Scientist: The target is a helix-turn-helix domain protein from Cyanophyceae. Where does our antibody Fv sit on it?

Colleague: On a patch of helices and loops where hydrophobic and charged side chains mingle. All structures and outcomes here are computed, not measured.

Scientist: The target sequence is: MTFGVIFVKDLYKSVVNKYMGLVRLRIREYAKERGWTIKEVSERSGVVYSTLRTYARSPGLATVDVTALQKLARTFDVMMEDLIEVVEE

The starting Fv, numbered sequentially along each chain, is: VH: QVQLVQSGAEVKKPGASVKVSCKASGYTFAFYAIHWVRQAPGQRLEWMGWIYPGTGDTRYSQKFQDRVTITRDTSTTTAYMELSSLRSEDTAVYYCALRGFLSDSDALDIWGQGTMVTVSS VL: DIVMTQSPDSLAVSLGERATINCKSSQSLKPDYKGRYRLAWYQQKPGQPPNLLIYWASTRESGVPDRFSGSGSGTDFTLTISSLQAEDVAVYYCHQRQGTRHTFGGGTKVEIK

Folding the sequences together gives this model.
């Protein structure tokens, strides 16, 4: 069984009977609230720096690593749902 | 349509354990946290904890952390709340609840029907 | 855990009059990156699960009548029913979800005077 990576469309499929977009992660927003650099977020969360940079820069992700999301949510003390912004493709 | 359907009423003796189920449908079960909230007759709502079904990650309230275990079965899209060392004051309705899918709300807007657990000698 | 204290415990209000319910947190709630507070209000009628009324402290859930409004910041939050209707007889709860550990207020029972 592989939790690692999920397609974003599979998170939202069939719930509202319309096409599902991509997701943007609110990493920069929550880092700013805490006065943390992206490097500090990587150190505190254990998410590999290169992955974190990619996630923080992306305007819309088609796939996400659920384990990385969980680590970030724990580090920011928010629910995983709070990290996600649904964006139109 | 998102639904949470809970198991039926239980009667237990002090010192026993109870395990309440919450069957979820209409959404991607693995991602959204399922919360457990209880309410004794005539009393306040009490948040007990949550689980993310995909990862199994949990958080518990301080009051319940020594006695509550929240688990899930992803193949049946069912969450479970087990409360051990039952006392008469654990007599309550137990709810599962979640934050609505695609809702702007930051709150619990989908609730199960509740499960009455009665603890008596 | 953050303690949420509601007042009053119960309240009797004449039909068409204003009902005001207060909720106070034991520590100041932090606003999110948009300045919003993770504070919700629920209505609960006998034998039913709670229904969400207000979230982000002041935003009405879809389908909730305009007579319900929420306000507040920091430690002090208020639910107002501007013109009480018969169907508003219920118990009302505030709920904070700041972070990953949640708490509810003790509830306020609203009755017709």
């Amino acid at each position: 069984m592989t939790f690692g990576v999920i397609f974003v469309k599979d998170l939202y499929k069939s719930v509202v009977n319309k096409y599902m977009g991509l997701v943007r992660l609110r990493i920069r927003e929550y880092a700013k609230e805490r006065g943390w650099t992206i490097k500090e977020v990587s150190e505190r969360s254990g998410v590999v720096y290169s992955t974190l940079r990619t996630y923080a820069r992306s305007p819309g992700l088609a796939t996400v690593d659920v384990t990385a999301l969980q680590k970030l949510a724990r580090t920011f003390d928010v629910m995983m749902e709070d990290l996600i912004e649904v964006v139109e493709e | 349509q998102v639904q949470l359907v809970q198991s039926g009423a239980e009667v237990k003796k002090p010192g026993a354990s109870v395990k309440v189920s919450c069957k979820a449908s209409g959404y991607t079960f693995a991602f959204y946290a399922i919360h457990w909230v209880r309410q004794a007759p005539g009393q306040r709502l009490e948040w007990m904890g949550w689980i993310y079904p995909g990862t199994g990650d949990t958080r518990y309230s301080q009051k319940f952390q020594d006695r509550v275990t929240i688990t899930r079965d992803t193949s049946t899209t069912t969450a479970y709340m087990e409360l051990s060392s039952l006392r008469s004051e654990d007599t309550a309705v137990y709810y599962c609840a979640l934050r609505g899918f695609l809702s702007d709300s930051d709150a619990l807007d989908i609730w199960g029907q509740g499960t009455m657990v009665t603890v008596s000698s | 855990d953050i303690v949420m204290t509601q007042s009053p415990d119960s309240l009797a209000v004449s039909l068409g009059e204003r009902a005001t319910i207060n909720c106070k947190s034991s520590q100041s709630l932090k606003p999110d990156y948009k300045g919003r507070y993770r504070l919700a209000w629920y209505q609960q009628k006998p034998g039913q699960p709670p229904n969400l009324l207000i979230y982000w402290a002041s935003t009405r859930e879809s389908g909730v009548p305009d007579r319900f409004s929420g306000s507040g910041s920091g430690t002090d939050f208020t639910l107002t029913i501007s013109s009480l209707q018969a169907e508003d007889v219920a118990v009302y709860y505030c709920h904070q979800r700041q972070g990953t550990r949640h708490t509810f207020g003790g509830g306020t029972k609203v009755e017709i005077k």

Tell me whether the variant with heavy-chain arginine 59 to tyrosine and light-chain tyrosine 33 to glutamate gains or loses affinity.

Colleague: It loses a great deal of predicted affinity, with no reliable pose. Removing heavy-chain Arg59 could ease repulsion from target Arg74, but light-chain Tyr33 hydrogen-bonds to target Arg26 and rests against Glu29, Tyr30 and Glu33. Another acid there plausibly meets repulsion.

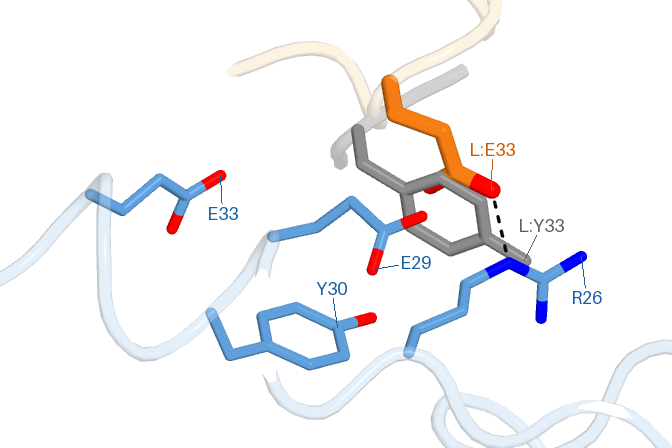
Light-chain tyrosine 33 to glutamate, with the old side chain gray, the new orange, and target Arg26, Glu29, Tyr30 and Glu33 blue. Each close-up shows one of several predicted models, with close polar atoms joined by dashes; only those that persist from model to model count as bonds in the text.

Scientist: Is binding impaired by heavy-chain tyrosine 52 to methionine with light-chain arginine 97 to aspartate?

Colleague: Yes, severely, the prediction says, and no pose is trustworthy. Heavy-chain Tyr52 lies against target Met79, Met80 and Glu81, making hydrogen bonds that methionine probably cannot replace. The other substitution puts an acid where arginine pairs with target Asp82.

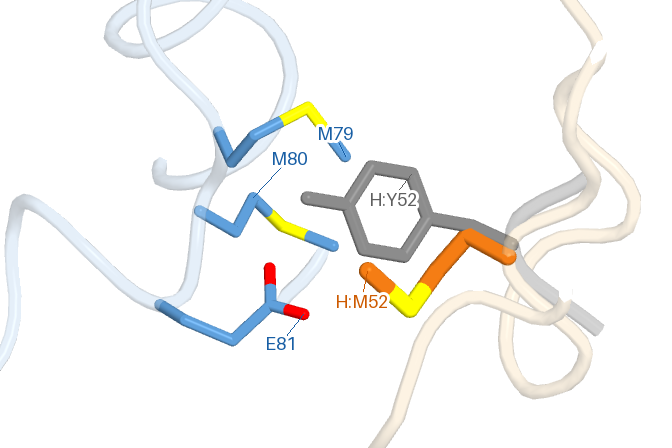
Heavy-chain tyrosine 52 to methionine, overlaid on the earlier pose by target Met79, Met80 and Glu81.

Scientist: True or false: heavy-chain arginine 99 to aspartate with light-chain aspartate 32 to histidine would favor binding.

Colleague: False; predicted binding falls sharply, leaving the pose uncertain. Light-chain Asp32 only grazes target Glu33, so I suspect the charge reversal: heavy-chain Arg99 touches target Glu81 and forms a salt bridge with Asp82.

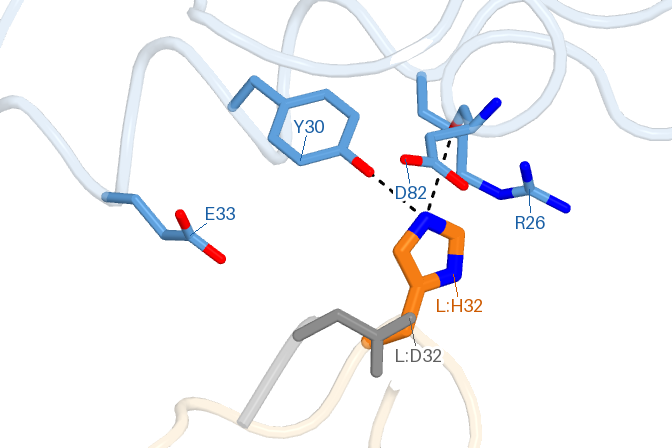
Light-chain aspartate 32 to histidine, near target Arg26, Tyr30, Glu33 and Asp82.

Scientist: Do heavy-chain tyrosine 52 to phenylalanine and light-chain aspartate 32 to threonine render the binder less effective?

Colleague: Yes, far less in the model, again without a dependable pose. Phenylalanine keeps the ring but lacks the hydroxyl, suggesting that hydrogen bonds to target Glu81 and the Met80 backbone matter. The light-chain substitution may also contribute.

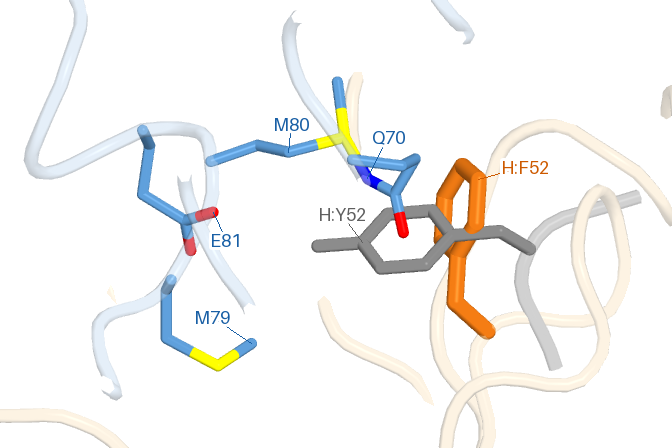
Heavy-chain tyrosine 52 to phenylalanine, near target Gln70, Met79, Met80 and Glu81.

Scientist: Briefly: heavy-chain tyrosine 52 to glutamate, light-chain tyrosine 33 to threonine, and binding?

Colleague: Predicted binding is badly impaired and the pose unresolved. Both rings go, and the heavy chain presumably brings an acid beside target Glu81. The starting design remains the current lead.

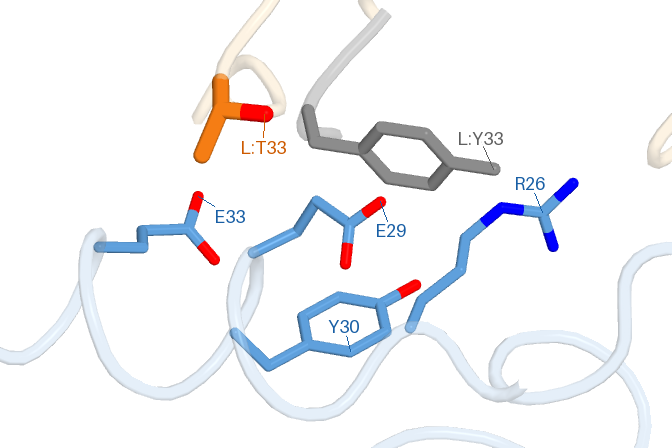
Light-chain tyrosine 33 to threonine, near target Arg26, Glu29, Tyr30 and Glu33.

Scientist: Tell me whether heavy-chain arginine 99 to lysine with light-chain histidine 102 to tyrosine gains or loses affinity.

Colleague: It gains predicted affinity and becomes the current lead. The lysine stays positive but merely brushes target Glu81, giving up the Asp82 bridge; the tyrosine just reaches target Met79, where histidine has no stable contact. The pose shifts, letting heavy-chain Arg59 pair with target Asp77 and light-chain Arg97 lean on Met79, which may explain the gain.

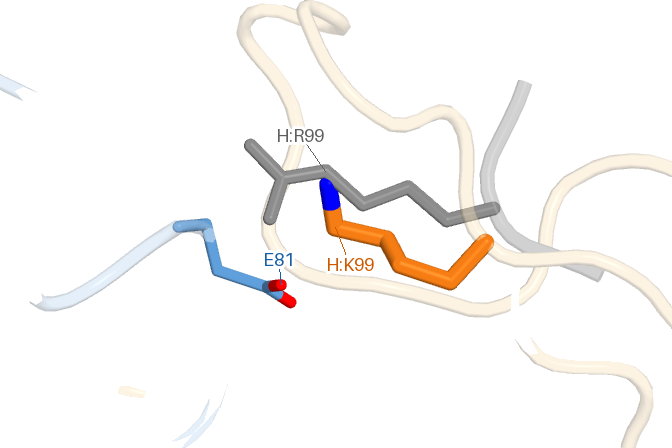
Heavy-chain arginine 99 to lysine by target Glu81, with the old binder overlaid on the new pose.

Scientist: Is binding impaired by heavy-chain lysine 99 to methionine with light-chain tyrosine 33 to proline?

Colleague: Yes, it is predicted to be. Methionine reaches target Met79 but offers Glu81 no charge, while proline keeps tyrosine's contact with target Arg26. The pose moves, and heavy-chain Tyr52 loses its hydrogen bond to target Met80.

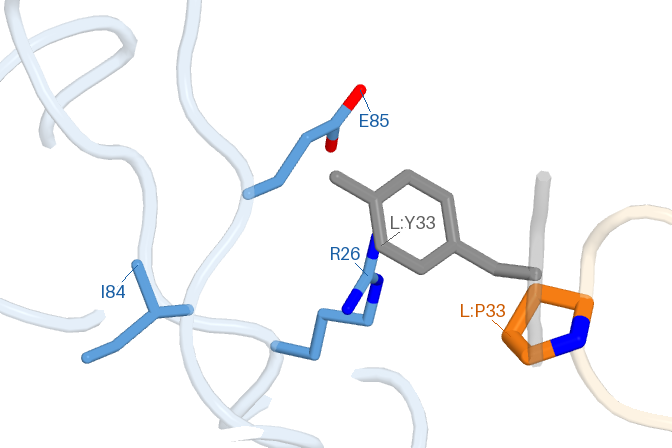
Light-chain tyrosine 33 to proline, near target Arg26, Ile84 and Glu85.

Scientist: True or false: light-chain tyrosine 33 to proline with light-chain arginine 97 to tyrosine would favor binding.

Colleague: False; the model disfavors it. In a shifted pose, neither new residue holds the target. The Arg26 and Met79 contacts they inherit disappear, as does the arginine's salt bridge to target Asp82.

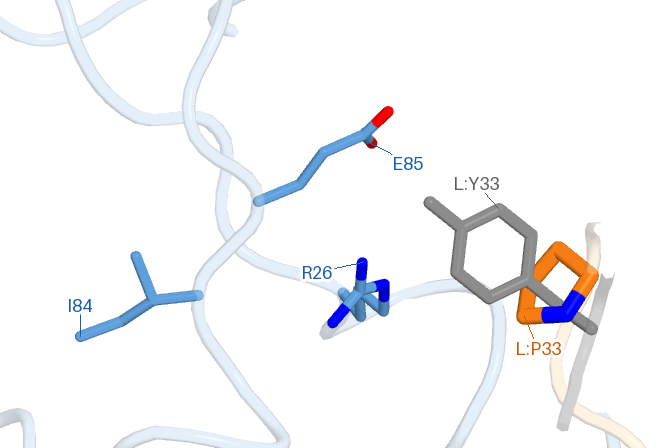
Light-chain tyrosine 33 to proline, beside target Arg26, Ile84 and Glu85.

Scientist: Do heavy-chain alanine 30 to isoleucine and threonine 55 to isoleucine render the binder less effective?

Colleague: No, much more effective by prediction, making this the current lead. Alanine has no lasting contact and threonine touches only target Gln70. After a pose shift, the backbones of both isoleucines and heavy-chain Gly54 hydrogen-bond to Gln70. Heavy-chain Ile55 also packs against target Gln70, Lys71 and Arg74, whose long side chains offer nonpolar surface. Together these apparently outweigh heavy-chain Asp57's lost bridge to Arg74.

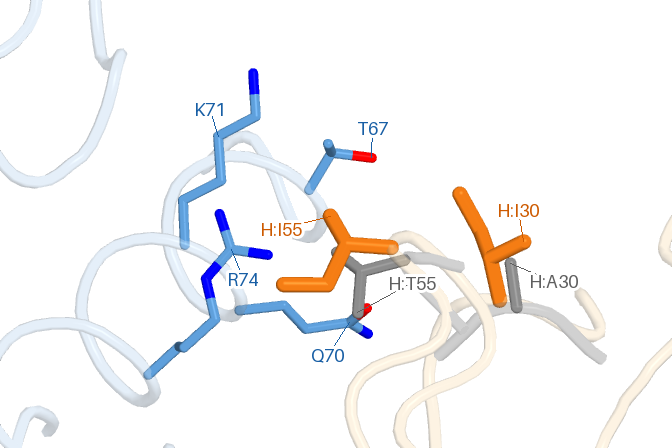
Heavy-chain alanine 30 to isoleucine and threonine 55 to isoleucine, near target Thr67, Gln70, Lys71 and Arg74.

Scientist: Briefly: heavy-chain tyrosine 32 to leucine, light-chain tyrosine 33 to proline, and binding?

Colleague: They impair predicted binding. The heavy-chain tyrosine skims target Asp10 and Leu11, and the light-chain one meets target Arg26 and Glu85; neither replacement keeps steady contact. Heavy-chain Ile55 also slips off target Arg74, although the Asp57 bridge returns.

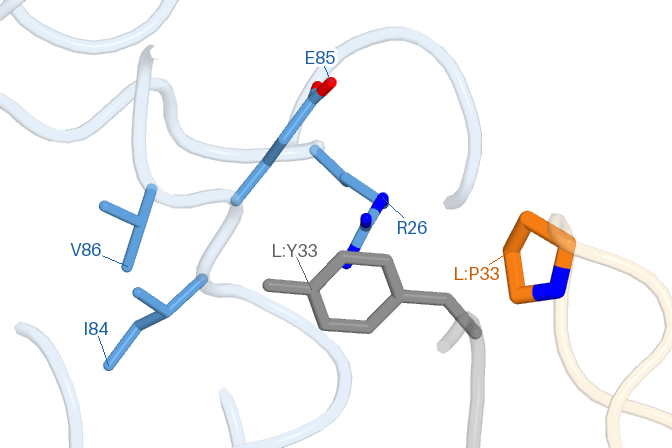
Light-chain tyrosine 33 to proline, near target Arg26, Ile84, Glu85 and Val86.

Scientist: Tell me whether heavy-chain proline 53 to threonine with aspartate 104 to serine gains or loses affinity.

Colleague: Neither; computed affinity is about unchanged, so the current lead stays. Both positions are marginal here: the first grazes target Gln70 before and after, and the second trades a faint touch on target Glu81 for one on Tyr12.

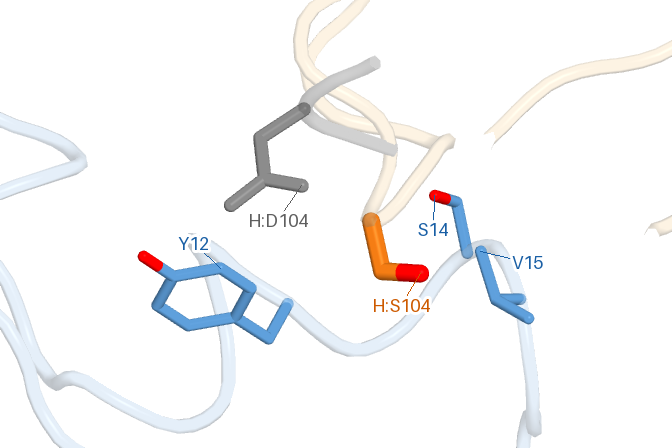
Heavy-chain aspartate 104 to serine near target Tyr12, Ser14 and Val15, with the old binder overlaid on the new pose.

Scientist: Is binding impaired by heavy-chain serine 105 to proline with light-chain tyrosine 33 to valine?

Colleague: Not at all; predicted binding is enhanced, and this becomes the current lead. Valine keeps target Arg26 but drops Glu85, and proline brushes target Lys13, where serine has no steady contact. Heavy-chain Phe31, Phe101 and Leu102 gain packing on target Val5, Glu81 and Ile84, respectively. Perhaps proline stiffens its loop helpfully, but neither substitution is tested alone.

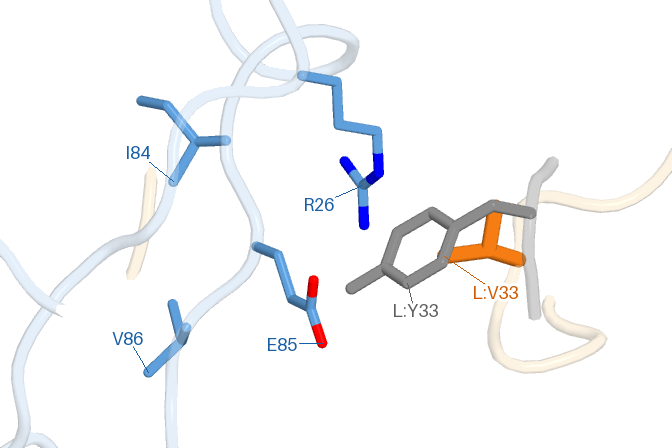
Light-chain tyrosine 33 to valine, near target Arg26, Ile84, Glu85 and Val86.

Scientist: True or false: heavy-chain proline 53 to tyrosine with leucine 98 to threonine would favor binding.

Colleague: False; predicted binding weakens and the Fv docks differently. Only slight contacts with target Gln70 and Tyr12 vanish at these positions, too little to explain the result.

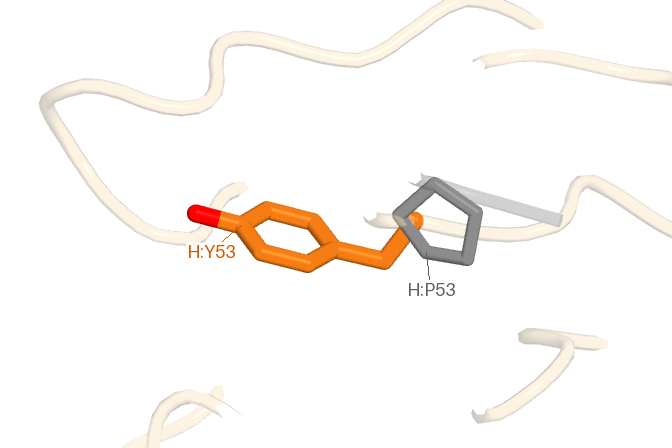
Heavy-chain proline 53 to tyrosine, with the old binder overlaid on the new pose and no target residue close enough to draw.

Scientist: Do heavy-chain serine 103 to threonine and aspartate 109 to serine render the binder less effective?

Colleague: No; it is predicted to be about equally effective, and the current lead stands. Threonine retains serine's contact with target Tyr19. The aspartate's hydrogen bond to target Tyr12 and salt bridge to Lys13 both go, so they appear dispensable here.

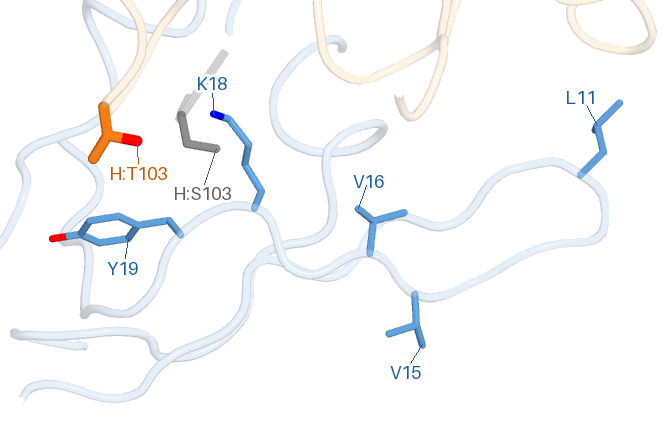
Heavy-chain serine 103 to threonine, near target Leu11, Val15, Val16, Lys18 and Tyr19.

Scientist: Briefly: heavy-chain serine 103 to aspartate, light-chain threonine 100 to serine, and binding?

Colleague: They greatly impair modelled binding. As the pose shifts, the aspartate sits against target Thr2 instead of Tyr19. The new serine hydrogen-bonds to target Asp77 but loses threonine's packing on Val78 and Met79. Either the added charge or the missing methyl could be responsible.

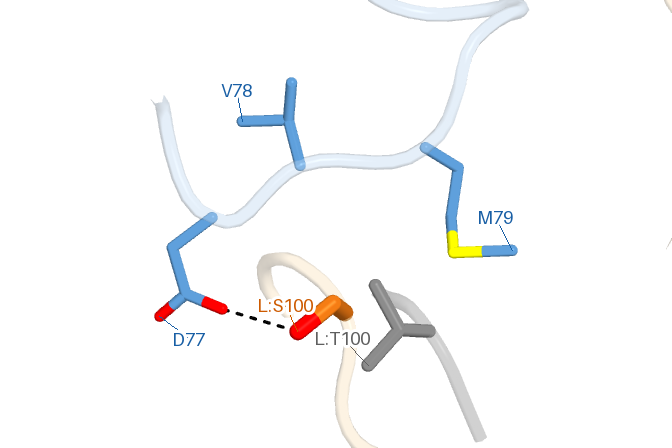
Light-chain threonine 100 to serine, near target Asp77, Val78 and Met79.

Scientist: Tell me whether heavy-chain aspartate 109 to asparagine with light-chain arginine 38 to tyrosine gains or loses affinity.

Colleague: It loses predicted affinity. Asparagine lets go of target Tyr12 and Lys13, but serine does so without evident cost. That points tentatively to the light chain, where a salt bridge to target Asp82 becomes a hydrogen bond.

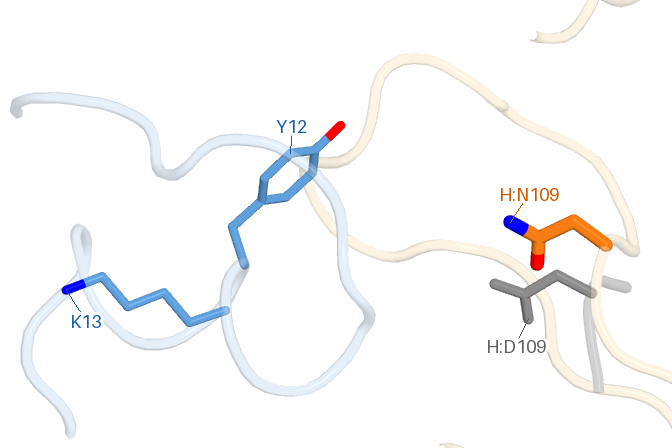
Heavy-chain aspartate 109 to asparagine, near target Tyr12 and Lys13.

Scientist: Is binding impaired by heavy-chain tyrosine 52 to valine with phenylalanine 101 to proline?

Colleague: Yes, drastically in the prediction, with a different pose. Valine still touches target Met80 but loses its backbone hydrogen bond, along with Gln70 and Met79. Proline keeps none of phenylalanine's packing on target Ile6, Met80, Glu81 and Ile84.

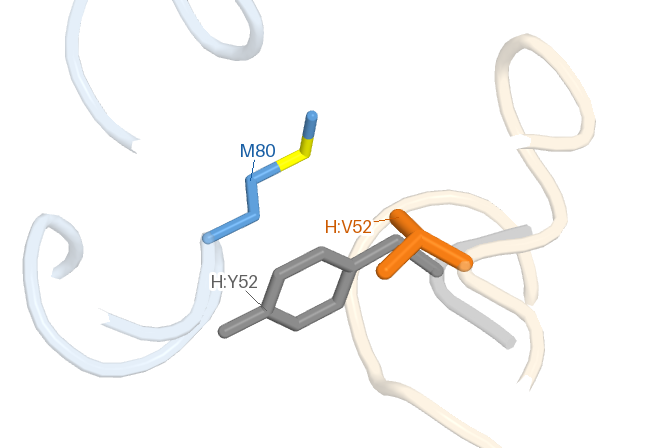
Heavy-chain tyrosine 52 to valine by target Met80, with the old binder overlaid on the new pose.

Scientist: Which design is best overall?

Colleague: The current lead, with heavy-chain Ile30, Ile55, Lys99 and Pro105, and light-chain Val33 and Tyr102. It is predicted to bind far better than the start, with a confidently modelled interface.

Its sequence is: VH: QVQLVQSGAEVKKPGASVKVSCKASGYTFIFYAIHWVRQAPGQRLEWMGWIYPGIGDTRYSQKFQDRVTITRDTSTTTAYMELSSLRSEDTAVYYCALKGFLSDPDALDIWGQGTMVTVSS VL: DIVMTQSPDSLAVSLGERATINCKSSQSLKPDVKGRYRLAWYQQKPGQPPNLLIYWASTRESGVPDRFSGSGSGTDFTLTISSLQAEDVAVYYCHQRQGTRYTFGGGTKVEIK

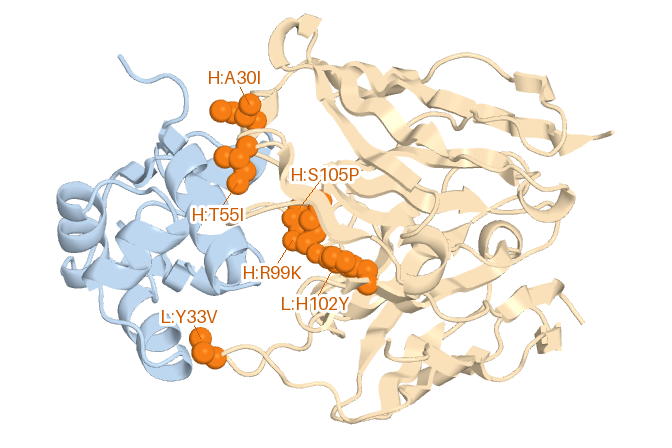
The final complex, with the target pale blue, the binder pale orange and the substituted side chains as orange spheres.

Scientist: So what does this target want?

Colleague: The predictions favor aromatic and branched side chains over its nonpolar surfaces: heavy-chain Tyr52 at target Met79 and Met80, with its hydrogen bond; heavy-chain Phe101 at target Ile6 and Ile84; and light-chain Thr100 at target Val78 and Met79. They also favor the heavy-chain Ile30 and Ile55 pair around target Gln70. The target's Glu81 and Asp82 suit positive partners, namely heavy-chain Lys99 and light-chain Arg38 and Arg97.

Because substitutions come in pairs, individual blame is uncertain. Still, the predictions argue against neutralizing or reversing those charges, replacing heavy-chain Tyr52, an acid at heavy-chain position 103, and proline at light-chain position 33.